# Reading the interface of a minibinder against a DUF3168 protein

The target is a DUF3168 domain-containing protein from Hyphomicrobiales: MAQKAVIDAVADRLAAYWTLCPVWEANTVTQPPADGSGYLEIQYPVTNSQQISIGAPGQNWLRDEGVIRAVFHIESGTGLSVASTWSDTFAALFRLKQFDGVQTWAPSSPAVDDDNDNGNYFVVSVAVPYWFDYLG

The starting design is an 87-residue minibinder: SNGLSRSEQYERDQVNMEMIMLSFVRDYERNGNPDERLSDRDYDRMWDDAVRRTGGRVPMSKREFKEFMREMVESQRERMLERARRQ

A model of the two together, with the target as the first chain:
């Protein structure tokens, strides 16, 4: 689970720049749209904290290292072009960026989730590694 | 044992690889020399280590891995050079 500051920073960035589909909140129960339309879910599957400074003047810096995982739920039958467009757009928005104290790194290539229980959705995910430095 | 569905296994492999790549960037930040670019052989060694640490479950090609790592290391190298020029 990511710190609130990271969750808020990602949500604010998506609110400012992401227009392709609705974004479901990471800290609430996610429900598919009743009409089966596509949506993006944001997950924070891992965060590890560690001290990154020794001998800093009076304080020690800590770093959260983690992953932002974007899960795109795309209406079945709309083609791979939509999956590529959504995943490429997300990756470009988060590739090697610095915002609100978050440093993101290179996003993964999109991975298709071929699970039989996806219902009427084609599901694709992208993972973005990040750092978040703070005084401990 | 591994009782994960295919989707759960993909998620685990995807996340694990990103954390391994982050560990290489962290190591570069701590121990790297920003005055010199890493060689292609250095990236080959990172790939070999990643293959070993994942037990061969690497969710990308070697070419993709090296492209991602070069991009991240060069970005960090630039940040370290900029930091050194400041006060």
């Amino acid at each position: 689970m990511a710190q609130k500051a990271v969750i808020d920073a990602v949500a604010d960035r998506l609110a400012a720049y992401w227009t392709l589909c609705p974004v479901w909140e990471a800290n609430t129960v996610t429900q598919p749209p009743a009409d089966g339309s596509g949506y993006l879910e944001i997950q924070y599957p891992v965060t590890n904290s560690q001290q990154i400074s020794i001998g800093a003047p009076g304080q020690n810096w800590l770093r959260d290292e983690g992953v932002i995982r974007a899960v795109f739920h795309i209406e079945s039958g709309t083609g791979l072009s939509v999956a590529s467009t959504w995943s490429d757009t997300f990756a470009a928005l988060f590739r090697l960026k610095q915002f609100d104290g978050v440093q993101t790194w290179a996003p993964s290539s999109p991975a298709v989730d071929d699970d039989n229980d996806n219902g009427n959705y084609f599901v694709v995910s992208v993972a973005v590694p990040y750092w978040f430095d703070y005084l401990g | 044992s591994n009782g994960l569905s295919r989707s759960e296994q993909y998620e685990r492999d995807q996340v694990n690889m990103e954390m391994i790549m982050l560990s290489f960037v962290r190591d570069y930040e701590r121990n790297g020399n920003p005055d010199e670019r890493l060689s292609d052989r250095d990236y080959d060694r990172m790939w070999d280590d990643a293959v070993r640490r994942t037990g061969g479950r690497v969710p990308m090609s070697k070419r993709e891995f090296k492209e991602f790592m070069r991009e991240m290391v060069e970005s960090q190298r630039e940040r370290m050079l900029e930091r050194a020029r400041r006060q």

The site spans strands and neighboring loops. The target offers nonpolar surface at V46, V67, L96, W105, P129 and W131, along with charges at R63, E65, R69, R95 and D113 to D115. Binder helix 1 lies across the strands, while helix 3 mainly meets loops.

All structures and outcomes here come from computational prediction, not from measurement. Each trial edits the reference, the best design so far, beginning with the starting design.

## Trial 1: Q14Y, E71Y and Q76I

What happens when three polar binder residues become more hydrophobic? With Q14Y, E71Y and Q76I, the design ranks far lower. In the reference, Q14 hydrogen-bonds to target R69, S108 and S125, E71 forms a salt bridge with target R95, and Q76 rests on target W105. The variant cannot be placed reliably, so lost polar pairing and added bulk are only possible causes.

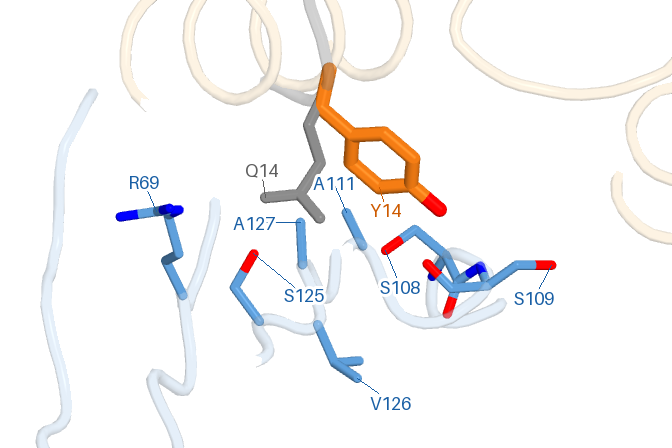
Q14Y laid onto the reference pose, with the old side chain gray, the new one orange and target residues, including R69, S108 and S125, blue. Dashes in these pictures mark polar contacts in a single prediction; only those that persist from model to model count as bonds in the text.

## Trial 2: E29Q, E71Y and R79V

How does the binder fare without three of its charges? E29Q, E71Y and R79V are together computed to be highly unfavorable. They remove the acids that pair with target R63 and R95, and the arginine that hydrogen-bonds to target Q103. No dependable pose emerges, and the effects cannot be separated.

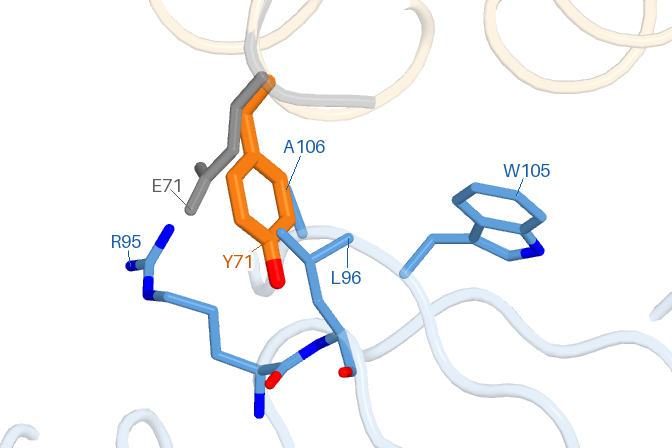
E71Y laid onto the reference pose beside target R95, L96 and W105.

## Trial 3: R30Y

Can tyrosine replace an arginine late in helix 1? With R30Y, the modelled interaction gets weaker. R30 hydrogen-bonds to target Q50, whereas Y30 finds no lasting partner. The binder also shifts, losing the salt bridges from R6 to target D114 and from E11 to target R69. Part of the cost may therefore arise at the opposite end of the helix.

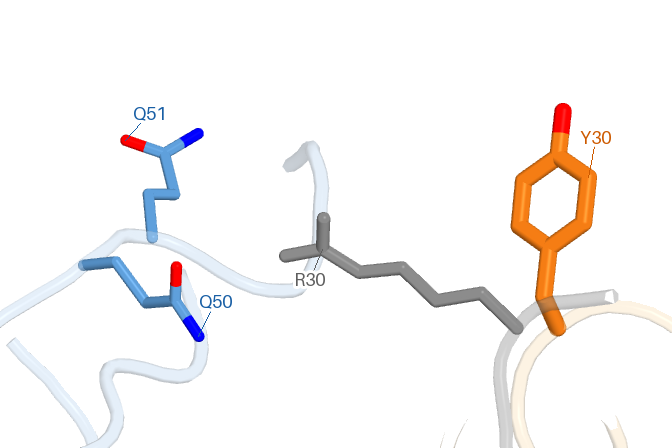
R30Y near target Q50 and Q51.

## Trial 4: R6Y, E18D and E29D

What if two acids shorten and an arginine turns aromatic? The combination of R6Y, E18D and E29D is predicted to be strongly deleterious. In the reference, R6 pairs with target D114, E18 hydrogen-bonds to the backbone of target S108, and E29 pairs with target R63. Aspartate keeps the charge but is one carbon shorter, so reach may matter, although the variant's placement is too uncertain to tell.

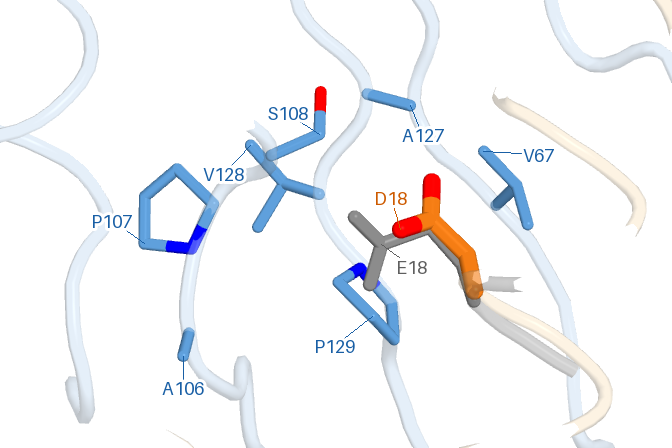
E18D among target S108, A127 and P129.

## Trial 5: R30Y, F68D and S75Y

How does R30Y behave alongside F68D and S75Y in helix 3? This design ranks far higher and becomes the reference, carrying all three edits forward. Where S75 touches only target L96, Y75 spreads over L96, Q103 and W105. D68 sits against target A106 as F68 does, and Y30 merely grazes target Q51 and I52.

Broader packing at position 75 is a plausible benefit, as is an acid near target R95, but neither edit is tested alone. Since R30Y by itself ranks lower, it may simply be a passenger.

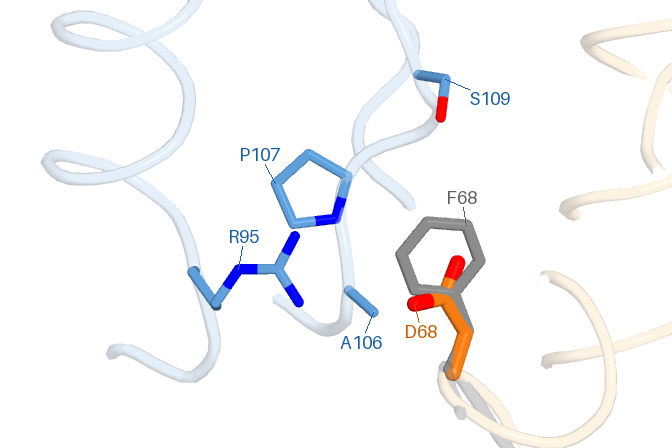
F68D beside target R95, A106 and P107.

## Trial 6: E29F

Would an aromatic ring suit binder position 29? E29F ranks lower. Glutamate forms a salt bridge with target R63 and leans on target W131, while phenylalanine holds neither contact. Binder Y30 now reaches target W131, but binder V25 leaves target W105. Having a tryptophan nearby does not ensure that a new ring will stack against it.

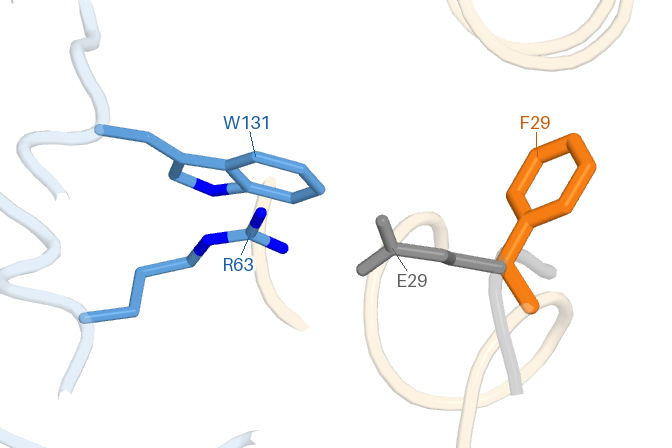
E29F with target R63 and W131.

## Trial 7: R26A

What follows from trimming an arginine in helix 1 to alanine? R26A makes the modelled interaction much weaker. R26 lies against target Q50 and E65 and forms a salt bridge with the latter. Alanine offers neither that reach nor that charged end, which may explain why the variant has no well-defined position on the target.

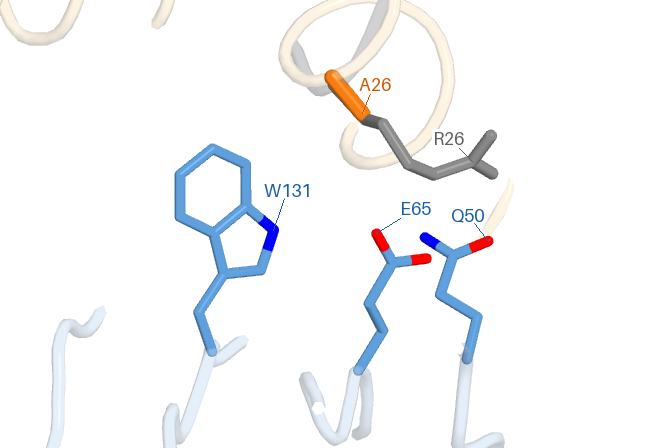
R26A laid onto the reference pose near target Q50, E65 and W131.

## Trial 8: E29K

Does the sign of the charge at binder position 29 matter? E29K is computed to be very unfavorable, and its pose is unresolved. Lysine would put a positive charge where glutamate pairs with target R63. Repulsion added to a lost salt bridge could explain why the penalty exceeds that of the uncharged phenylalanine.

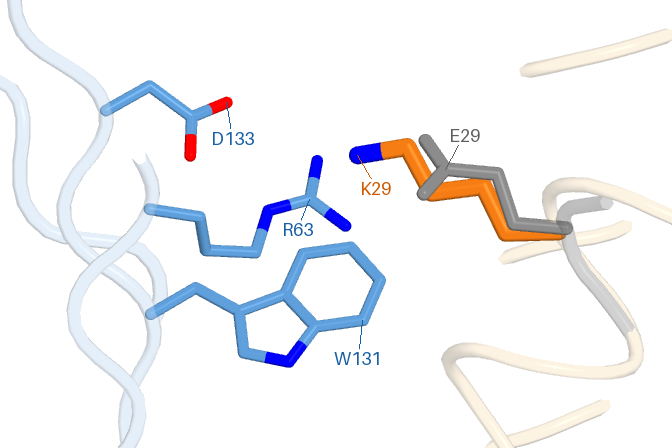
E29K laid onto the reference pose near target R63, W131 and D133.

## Trial 9: R6V, L22K and Y75F

What do R6V, L22K and Y75F do together? The variant ranks far lower and adopts a different pose. L22 nestles among target E65, W105, P129 and W131, but K22 keeps only the tryptophans. F75 moves off target L96 and W105 to lie along Q98 and G101 to Q103, and V6 loses the faint contact of R6 with target D114. Burying a charge is costly, making L22K a reasonable but unproven suspect.

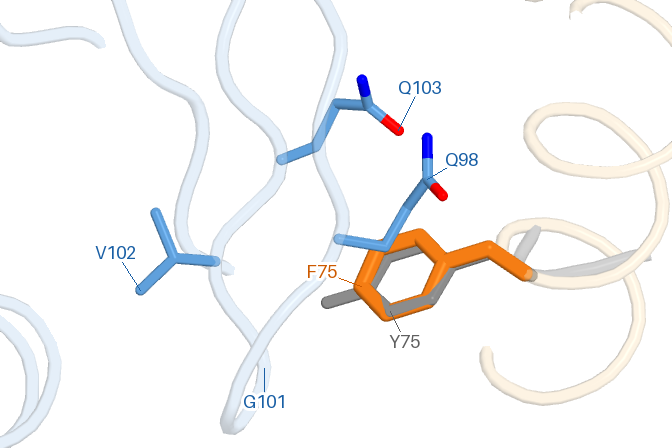
Y75F with the old binder laid onto the new pose, near target Q98, G101, V102 and Q103.

## Trial 10: Y75V

How much does size matter at binder position 75? Y75V is predicted to be about neutral, and the reference keeps tyrosine. Valine gives up target Q103 but still covers L96 and W105, suggesting that a small nonpolar group is enough. Elsewhere, binder R79 gains packing against target W131 while approaching the like charge of target R63.

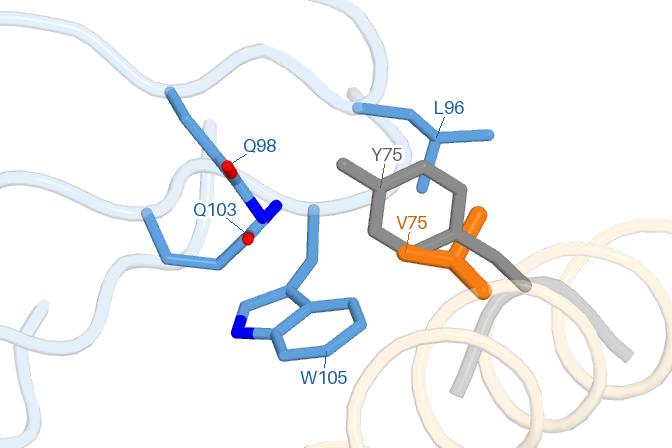
Y75V among target L96, Q103 and W105.

## Trial 11: R26K

Can one positive residue stand in for another? R26K ranks far lower. Lysine keeps the salt bridge to target E65, hydrogen-bonds to target Q50 and touches target W131, although binder L22 loses contact with E65. These contacts do not explain so large a drop. Taken with R26A, the result suggests that the position favors arginine itself, beyond its charge.

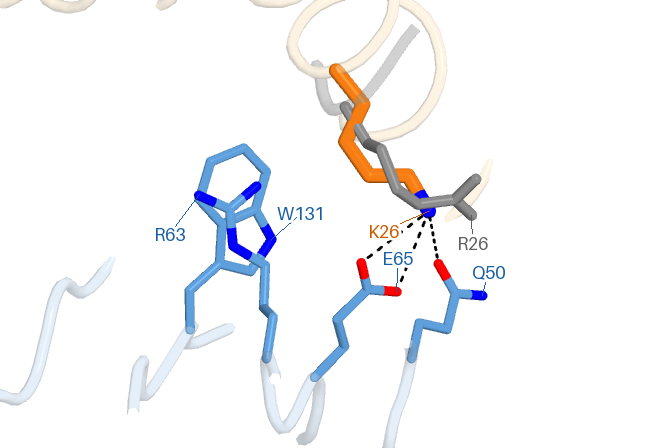
R26K with target Q50, R63, E65 and W131.

## Trial 12: R26L, Y30D and Y75Q

What if that arginine becomes leucine while two tyrosines become smaller polar residues? With R26L, Y30D and Y75Q, the modelled interaction gets far weaker, leaving no trustworthy pose. Leucine cannot pair with target E65, and glutamine brings less nonpolar surface to target L96 and W105, while Y30 has little contact to lose. Given the single edits at position 26, losing arginine could be sufficient.

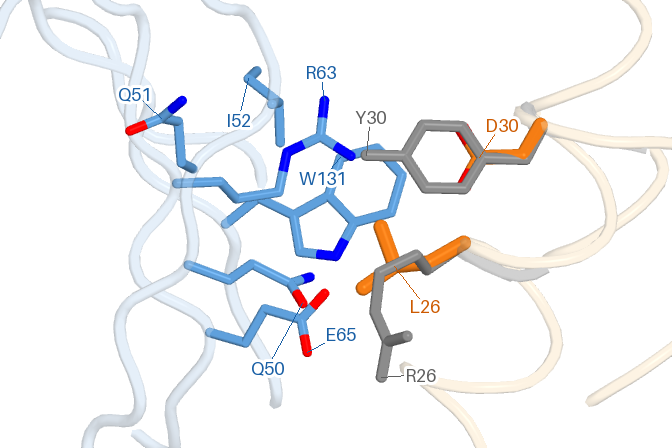
R26L and Y30D laid onto the reference pose near target Q50, Q51, I52 and E65.

## Trial 13: E11K, E64D and E71K

How does the binder respond to two charge reversals and a shortened acid? E11K, E64D and E71K leave the ranking about the same and are not carried forward. Position 11 trades a salt bridge with target R69 for one with target D113. D64 loses the hydrogen bond to target S109, and K71 loses the pairing with target R95, only brushing L96. Either those contacts matter little, or the new ones offset their loss.

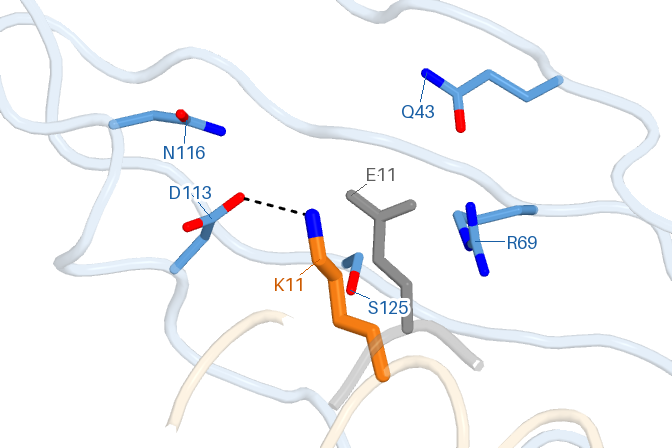
E11K near target R69 and D113.

## Trial 14: Y10I

What comes of swapping a tyrosine early in helix 1 for isoleucine? Y10I is predicted to be beneficial and joins the reference. Y10 has no consistent target contact, whereas I10 settles against target D113. Binder Q14 gains hydrogen bonds to target R69 and the S125 backbone, and binder R6 to the backbone of target V112. Some contacts go, including the salt bridge from E11 to target R69. The smaller side chain may let this end of the helix seat better.

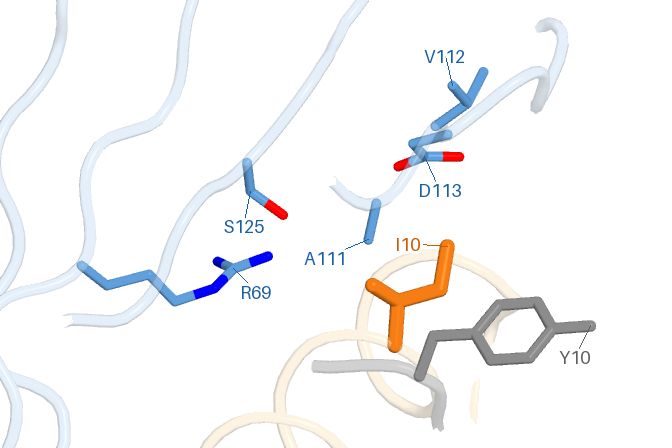
Y10I beside target R69, V112, D113 and S125.

## Trial 15: E8Q, Q14E and Y75S

What happens when an acid moves along helix 1 and position 75 returns to serine? E8Q, Q14E and Y75S are computed to be strongly unfavorable. Position 8 has no stable partner before or after. E14 bonds to target S109 instead of R69 and S125, and S75 replaces the tyrosine's packing with a backbone hydrogen bond to target Q98. The pose slides, detaching binder R6 and I10 from their partners and bringing E29 near the like-charged target D133. Either interface edit could contribute.

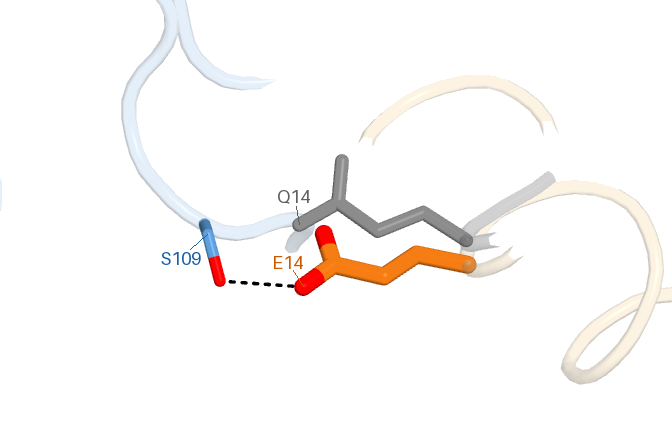
Q14E near target S109, with the old binder laid onto the new pose.

## Trial 16: E11V, Q14M and P34G

How do two nonpolar replacements and a loop glycine fare? The design with E11V, Q14M and P34G ranks lower. V11 still touches target R69, and position 34 remains without a regular partner. M14 fits against target S108, A111, S125 and A127 but lacks glutamine's hydrogen bonds, while binder R6 and I10 lose their holds on target V112 and D113. Packing may be a poor substitute for those bonds, though the other edits could share the cost.

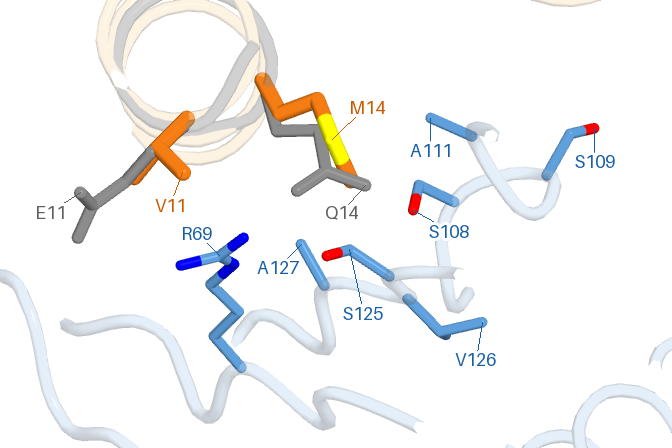
Q14M and E11V among target R69, S108, S125 and A127.

## What this target wants from a binder

The best design carries Y10I, R30Y, F68D and S75Y, and ranks far above the start with a confidently predicted interface: SNGLSRSEQIERDQVNMEMIMLSFVRDYEYNGNPDERLSDRDYDRMWDDAVRRTGGRVPMSKREFKEDMREMVEYQRERMLERARRQ

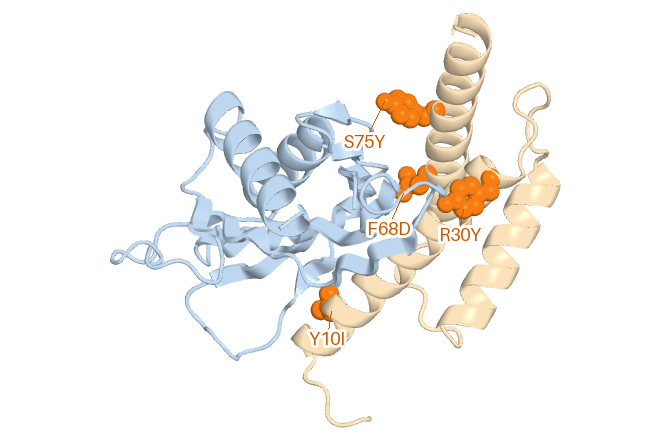
The final complex, with the target pale blue, the binder pale orange and the side chains changed by Y10I, R30Y, F68D and S75Y as orange spheres.

The predictions favor a nonpolar face on helix 1, with binder V15 and M19 over target V46 and V67, and binder L22 and V25 against target W105 and W131. This rests mainly on contacts, since none of these positions is edited alone. Single edits support arginine at 26 facing target E65, glutamate at 29 facing target R63, and isoleucine over tyrosine at 10. Combined edits point to glutamine at 14, whose amide can both donate and accept hydrogen bonds near target R69 and S125.

On helix 3, the predictions favor nonpolar surface at 75 against target L96 and W105, from tyrosine or valine, with binder M72 and Q76 also covering W105. Binder D68 and E71 both pair with target R95 in the final model, although their separate worth is untested. Positions 11, 64 and 71 tolerate at least one joint change.

The predictions argue against replacing binder R26, even with lysine, and against a ring or positive charge at 29. More tentatively, they discourage a charge at 22 and giving up the hydrogen bonds at 14.